Biochemist: This site on an actinomycete histidine kinase mixes acidic and histidine-bearing strands with loops rich in glycine and proline. How does a minibinder grip a surface with so few large hydrophobic side chains?

The target: MRLVSDPVHDEVDLSASAEELNRLADAVARGEGLLASSPDSDALAGIEVRSTPGPGVLVRLDSARQYLVISGDSAGRAVLADNLRDMASAEDGGHLHVEYPGHGYLAEGSVPLVVNSPHGGMPAGRAGGRSLG

The starting binder, 94 residues long: MKLLYYKIMEEKVKDEDGEEYTMVTIRGRFLLDDGIPISASLLAWYTEEDGKYRLKNIKVSYGMNNKELFEKYEDKQIEVLNKIYEEEVLPKLQ

Backbone model:
């Protein structure tokens, strides 16, 4: 699992396998967990998951510990967990943009989290190339 | 709506059959008229055949989980991302 922060733009990229995304989703649903990232230059150390009263889910960067902290109420955490499981099952190389207010279960002040698909390929069932437009 | 910034990323990826593609991603962060930031990405997959790139597919992925906001801003986000693609990605793939 890799977490890369962009302090200039205040966003975080998550790259993980389907198994790692499902483990993260399980931790988010439970409201408890500490998941280490792979040691890498400029990478965050991991993700901490907490249960809080909310309302909603707050995604914060803890700069002192180099952790992404995901905290929130049971209802909001369940929605985030479902989105993570959906991304773990993705059939293409797309991205999930977890950001306020587009993800309505998020609390204001959440840092944007981009979850990369573990499936690296072109969408299944499409034939040939096509142009934009 | 206003583009705040964008990033262009490139990586090698494989599909379920083990075929390798180059995936180019343009990720844009936009400011809506009410001051709310949102993101969207254009993803383009290429194969390299005899030293030439062939476009296989394009997809746009949105950071909006609200159908009303999605429908209101989809065309504008696509327009901006397509312009970046045409100006900064296409010339490098020829």
């Amino acid at each position: 699992m890799r977490l890369v922060s962009d302090p200039v733009h205040d966003e975080v990229d998550l790259s993980a396998s389907a198994e790692e995304l499902n483990r993260l989703a399980d931790a988010v649903a439970r409201g408890e967990g500490l998941l280490a990232s792979s040691p890498d230059s400029d990478a965050l150390a991991g993700i901490e998951v907490r249960s809080t009263p909310g309302p909603g889910v707050l995604v914060r960067l803890d700069s002192a510990r180099q952790y992404l902290v995901i905290s929130g109420d049971s209802a909001g955490r369940a929605v985030l967990a479902d989105n993570l499981r959906d991304m773990a099952s993705a059939e293409d190389g797309g991205h999930l943009h977890v950001e306020y207010p587009g993800h309505g279960y998020l609390a204001e002040g959440s840092v944007p989290l981009v979850v990369n698909s573990p499936h690296g390929g072109m969408p299944a069932g499409r034939a040939g190339g096509r142009s934009l437009g | 709506m206003k583009l705040l910034y964008y990033k262009i990323m490139e990586e090698k990826v494989k599909d379920e059959d083990g075929e390798e593609y180059t995936m180019v991603t343009i990720r844009g962060r936009f400011l809506l008229d009410d001051g709310i930031p949102i993101s969207a990405s254009l993803l383009a997959w290429y194969t390299e055949e005899d030293g030439k790139y062939r476009l296989k597919n394009i997809k746009v992925s949105y950071g909006m989980n609200n159908k009303e906001l999605f429908e209101k801003y989809e065309d504008k986000q696509i327009e901006v991302l397509n312009k970046i693609y045409e100006e900064e990605v296409l010339p490098k793939l020829q």

Structural biologist: It starts by laying a sheet across the site, with binder Lys7, Arg27 and Arg29 meeting target carboxylates and binder Trp45 against the loops. All the structures and outcomes here are computed predictions, and none is a measurement.

Biochemist: What does I36K+I58Y do?

Structural biologist: Predicted affinity increases greatly, and this variant becomes the baseline. In the binder's fourth strand, Ile58 touched only target Leu132. Tyr58 keeps that contact, lies against Arg130 and hydrogen-bonds to the backbone of Ala127 and Arg130. Binder Asp75 and Ile78 also reach Arg130. Lys36, in the third strand, meets target Pro101 as isoleucine did. The contacts point to the tyrosine, though the replacements come together.

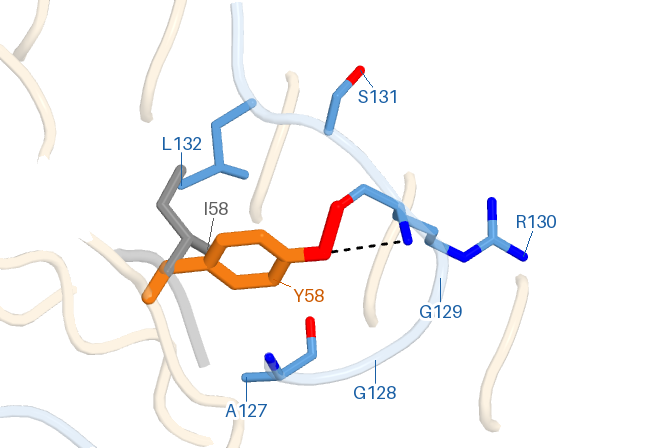
I58Y beside target Ala127, Arg130 and Leu132, with the old side chain gray, the new one orange and target residues blue. Dashes in these pictures mark polar contacts in a single prediction; the text counts only contacts that most of the models share.

Biochemist: And V13G+S41V?

Structural biologist: It is predicted to bind far worse, with no reliable placement on the target. Val13, in the binder's first strand, rested against target Gly120, and Ser41, in the third, hydrogen-bonded to target His95 and His97. Glycine removes a side chain and valine lacks the hydroxyl, so either could be responsible.

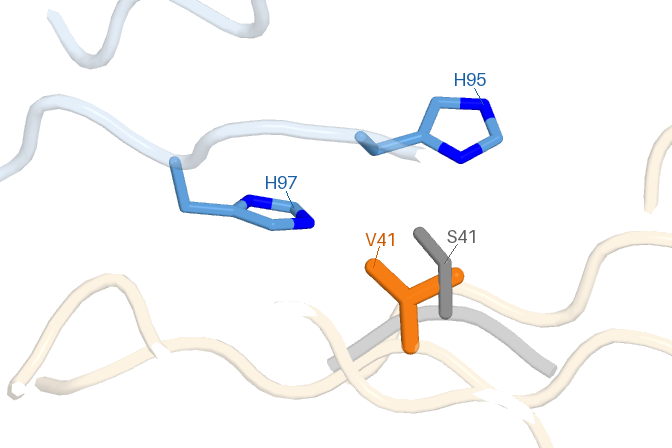
S41V with target His95 and His97.

Biochemist: What about W45F+Y58I?

Structural biologist: Predicted affinity decreases, and the binder shifts. Third-strand Trp45 covered target Gly93 and Gly121 through Pro123, and hydrogen-bonded to the Gly120 backbone. Phenylalanine, smaller and without the indole NH, loses that bond along with Gly93 and Pro123. Binder Ile58 finds no lasting contact. Both losses plausibly matter.

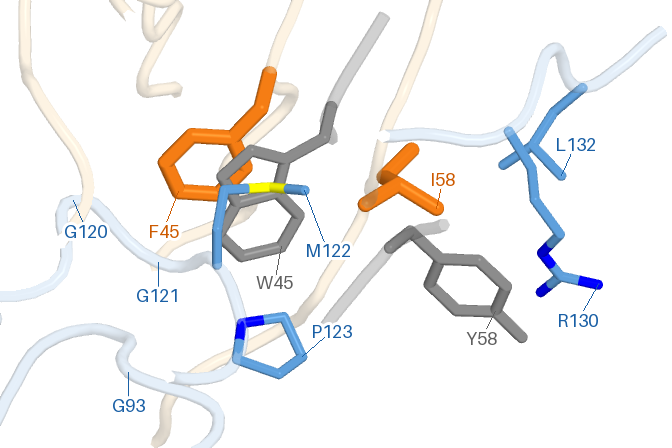
W45F+Y58I with target Gly120 through Pro123, Arg130 and Leu132.

Biochemist: How does W45L+S61T fare?

Structural biologist: This one is predicted to bind much worse, and its position is uncertain. Leucine probably cannot cover the target loop as the binder's tryptophan does. But fourth-strand Ser61, which touched target His95 and hydrogen-bonded to its backbone, changes too, so the cause is unresolved.

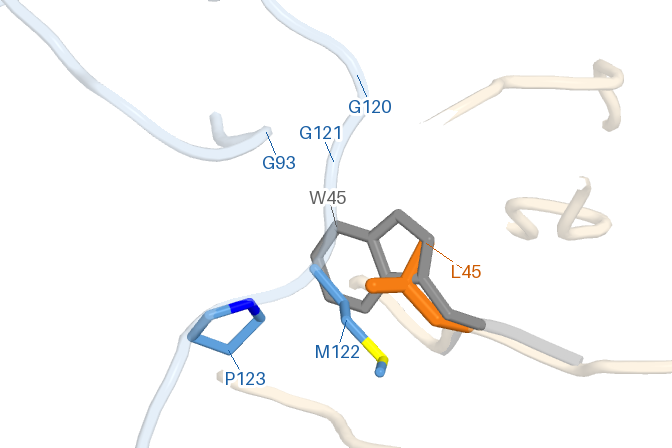
W45L laid onto the baseline pose, with target Gly93 and Gly120 through Pro123.

Biochemist: What happens with K36I+N57L?

Structural biologist: Predicted affinity falls, and the pose moves. Binder residue 36 touches target Pro101 either way. Fourth-strand Asn57 lay against target Met122 and Pro123 and hydrogen-bonded to the backbone of Pro123 and Gly125; leucine keeps only a nonpolar contact with Pro123. I infer that this exposed backbone prefers a polar partner.

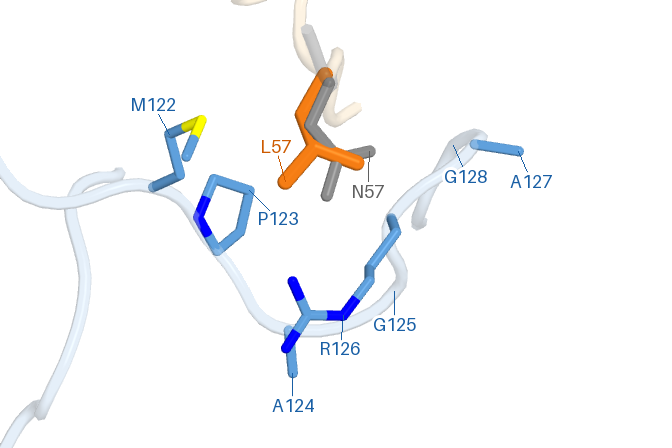
N57L along the target loop from Met122 to Gly128.

Biochemist: And V13T+K67E?

Structural biologist: It is predicted to bind better and becomes the baseline. Binder Thr13 keeps valine's shape and its contact with target Gly120, while adding a hydrogen bond to that backbone. On the binder's helix, Lys67 had no steady partner, whereas Glu67 forms a salt bridge with target Arg130. Either could help, and binder Tyr62 also takes over from Tyr58 against Arg130.

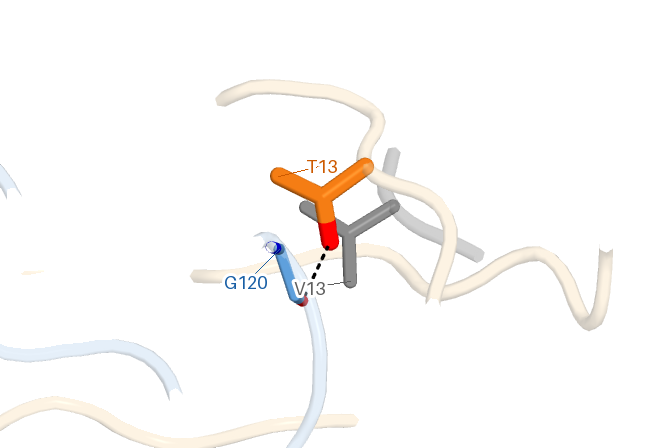
V13T beside target Gly120.

Biochemist: What comes of Y5Q+K59G?

Structural biologist: Predicted affinity drops sharply, with a shifted pose. In the binder's first strand, Gln5 stays with target His9 but loses tyrosine's hydrogen bond to Glu11. Fourth-strand Lys59 paired with target Asp92, hydrogen-bonded to the Gly93 backbone and touched Pro123. Glycine does none of this and may also loosen the strand.

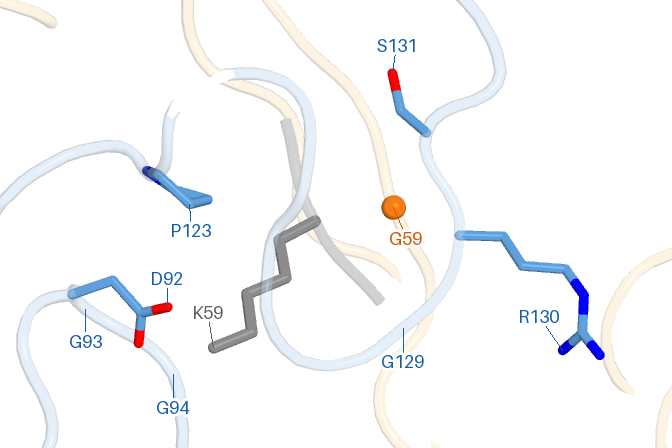
K59G with target Asp92, Gly93 and Pro123.

Biochemist: How about K14N+E16P?

Structural biologist: The variant is predicted to bind worse. Binder residue 14 only grazes the target around Gly121, before and after. Glu16, in the following loop, rested against target His119, and proline loses that contact. Proline might also distort the loop, but the contacts explain little here.

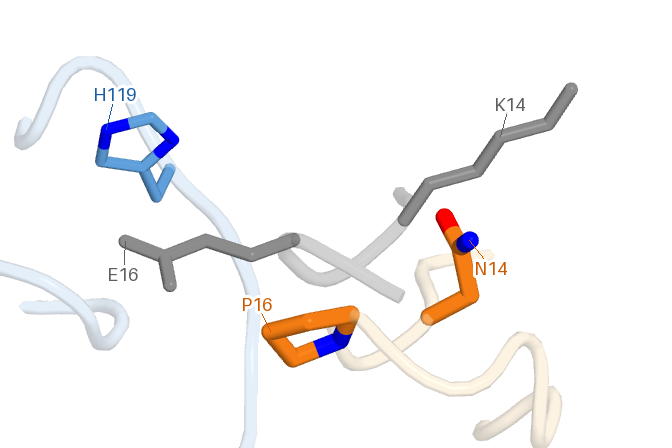
K14N+E16P near target His119.

Biochemist: What does A40D+S61T give?

Structural biologist: A large decrease in predicted affinity, and no dependable pose. Third-strand Ala40 only brushed target His97, and aspartate may put a charge where it is poorly solvated. Binder Ser61 hydrogen-bonded to target His95, His97 and Ser131. Both variants carrying Thr61 lose their pose, which makes it suspect, but it never appears alone.

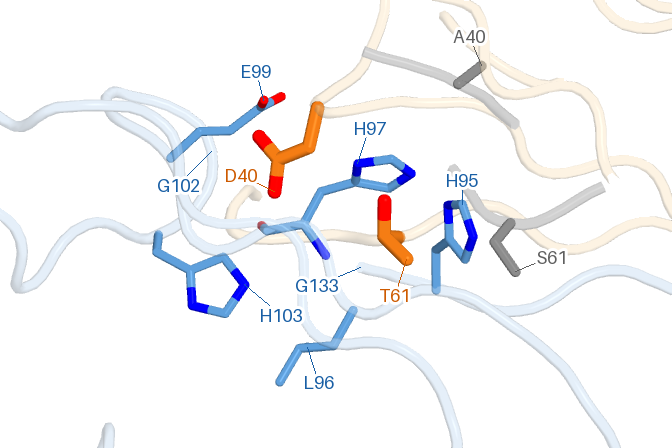
A40D+S61T laid onto the baseline pose, with target His95, His97 and Glu99.

Biochemist: And E16Y+V60Q?

Structural biologist: It is predicted to bind far worse. Binder Tyr16 touches target His119 as glutamate did. Fourth-strand Val60 paired its backbone with target Gly129 and Ser131, whereas Gln60 merely leans on Arg130. Binder Ser41 and Ser61 also lose hydrogen bonds to target His95. Valine favors extended strands, so it may help hold that pairing.

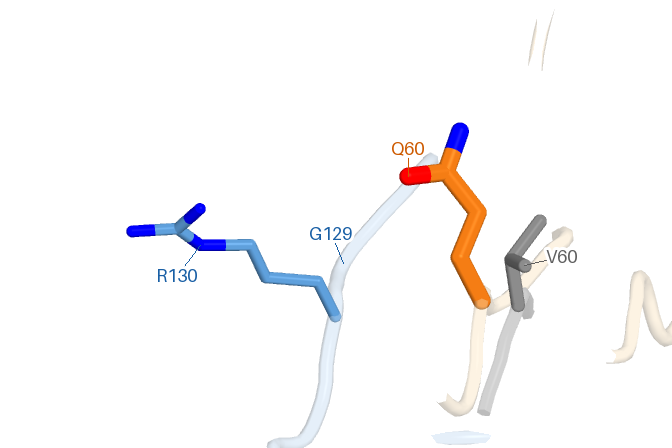
V60Q with target Gly129 and Arg130.

Biochemist: What about K36S+I38M?

Structural biologist: Predicted affinity decreases greatly. Yet in the binder's third strand, Ser36 still meets target Pro101, and Met38 skims Glu99 as isoleucine did. Binder Ser61 and Asn65 lose hydrogen bonds to target His97 and Gly102, but the contacts don't account for so large a change.

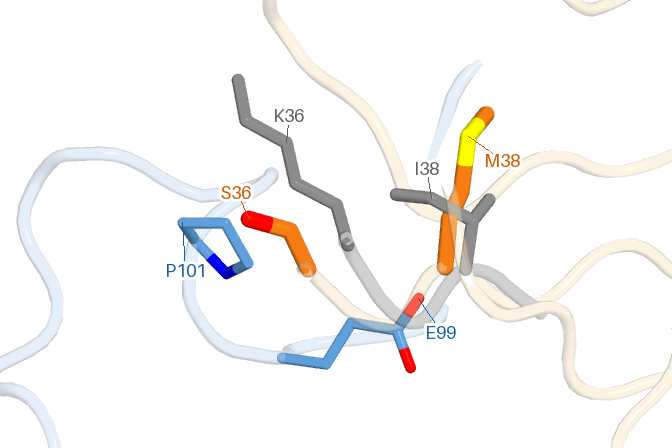
K36S+I38M with target Glu99 and Pro101.

Biochemist: How does Y21F+R29W compare?

Structural biologist: It is predicted to bind worse. Both replacements lie in the binder's second strand. Phe21 preserves tyrosine's contact with target Met122. Trp29 gives up arginine's salt bridge with target Glu99 and lies against His9 and Glu11, while binder Tyr5 loses its hydrogen bond to Glu11. A neutral ring probably suits this acidic patch less well.

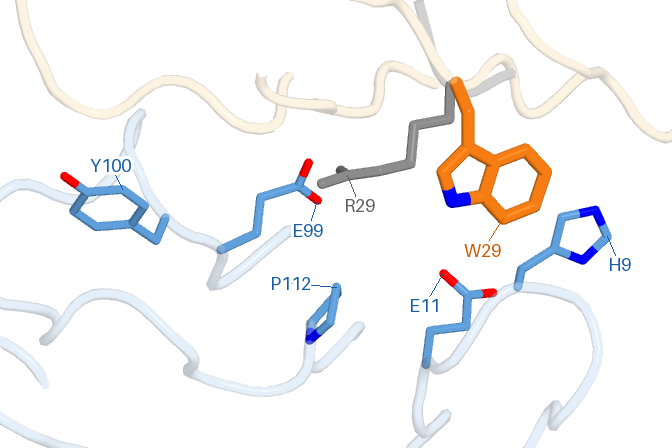
R29W among target His9, Glu11 and Glu99.

Biochemist: And P37V+Y62A?

Structural biologist: Predicted affinity falls steeply. Binder residue 37 stays at the fringe of target Tyr100 and Pro101. Fourth-strand Tyr62 lay against target Arg130 and paired its backbone with Ser131 and Gly133, while alanine hardly reaches Ser131. The ring may steady that pairing, though losing the binder's proline could also matter.

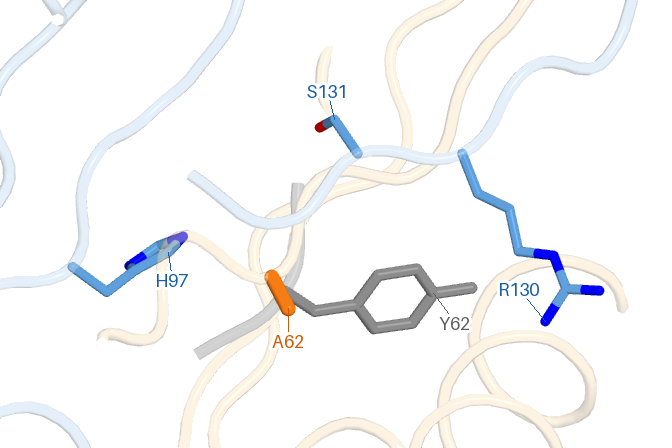
Y62A with target His97, Arg130 and Ser131.

Biochemist: What happens with S39T+Y58L?

Structural biologist: The prediction is for much weaker binding. Third-strand Thr39 keeps serine's contact with target His97 and hydrogen bonds to Glu99. Binder Leu58 loses tyrosine's close fit against target Ala127 and Gly128, and its backbone pairing with Gly128 and Gly129. Together with the isoleucine variants, this suggests that aliphatic side chains serve poorly at 58.

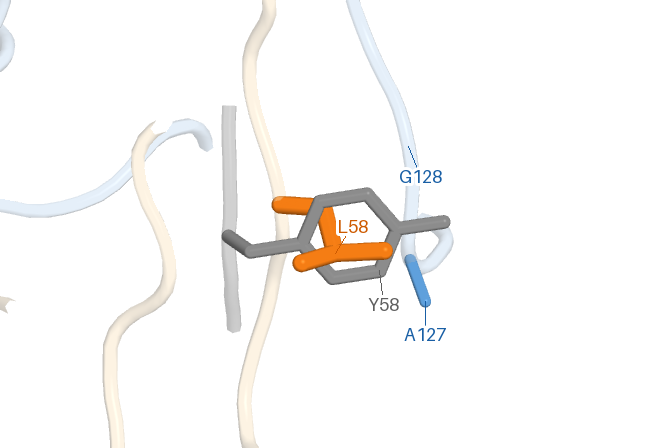
Y58L beside target Ala127 and Gly128.

Biochemist: What about A40T+S61V?

Structural biologist: Predicted affinity increases, making this the baseline. Binder Thr40, like alanine, only brushes target His97. Val61 lacks serine's hydrogen bonds but stays against target His95, which binder Leu43 now touches too. Nonpolar contact there, or the strand preference of both new residues, may help. Valine is shaped like threonine, so branching alone cannot explain the Thr61 variants, and the credit here remains shared.

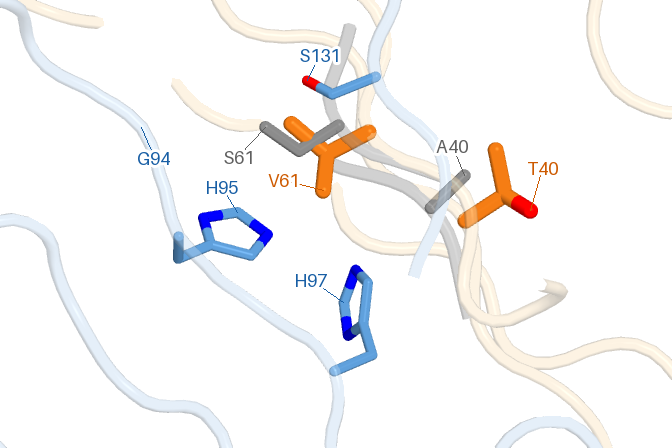
A40T+S61V with target His95, His97 and Ser131.

Biochemist: And Y5Q+I38T?

Structural biologist: Predicted affinity is essentially unchanged, so the baseline stays. Binder Gln5 only skims target Val8 through Asp10, losing the hydrogen bond to Glu11, while Thr38 gains one to target Glu99. These may offset each other. That Gln5 is tolerated here suggests K59G drove the earlier drop.

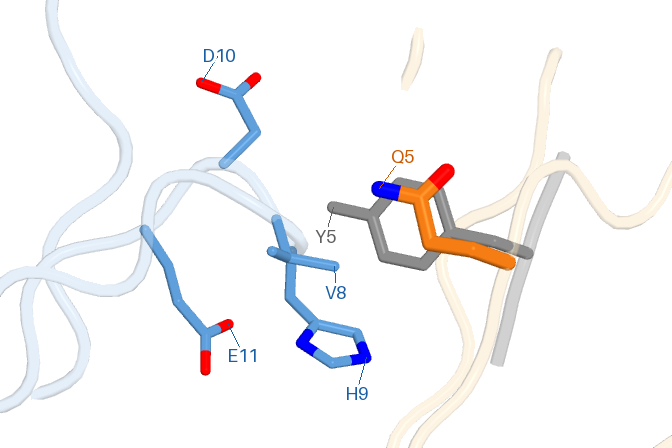
Y5Q near target Val8 through Glu11.

Biochemist: Which design comes out best overall?

Structural biologist: The one carrying V13T+I36K+A40T+I58Y+S61V+K67E. It is predicted to bind far better than the start, with a confidently modelled interface.

Its sequence: MKLLYYKIMEEKTKDEDGEEYTMVTIRGRFLLDDGKPISTSLLAWYTEEDGKYRLKNYKVVYGMNNEELFEKYEDKQIEVLNKIYEEEVLPKLQ

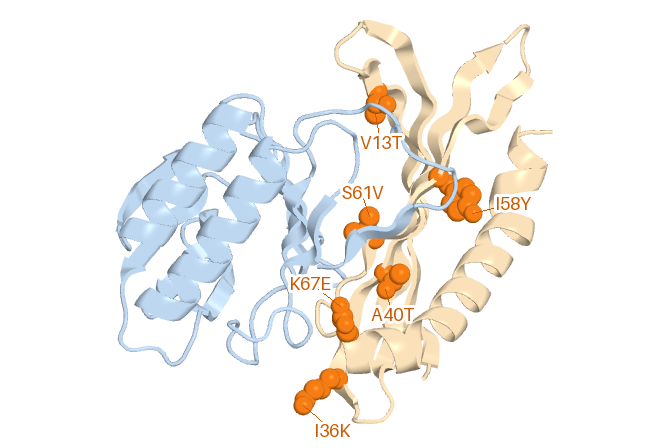
The whole final complex, with the target pale blue, the binder pale orange and side chains that differ from the start as orange spheres.

Biochemist: So what does this target want from a binder?

Structural biologist: The predictions favor a strand that pairs with the target backbone between Gly128 and Gly133, with tyrosines at binder positions 58 and 62 and valine at 60. The target loop from Gly120 to Gly125 suits a broad ring and polar partners for its backbone, supplied by binder Trp45, Thr13 and Asn57. Target His95 and His97 suit hydroxyls at binder 39 and 41, with nonpolar Leu43 and Val61 alongside.

They also favor complementary charges: binder Lys7, Arg27, Arg29 and Lys59 facing target Asp6, Glu11, Asp13, Glu99 and Asp92, and a helix carboxylate near target Arg130. In the final model that is binder Glu74 rather than Glu67.

They disfavor variants that shrink the binder's rings at 45, 58 or 62, strip the polar groups at 41 or 57, remove the charges at 29 or 59, or put glutamine at 60 or threonine at 61. Since every replacement comes with a partner, each single-position preference remains an inference.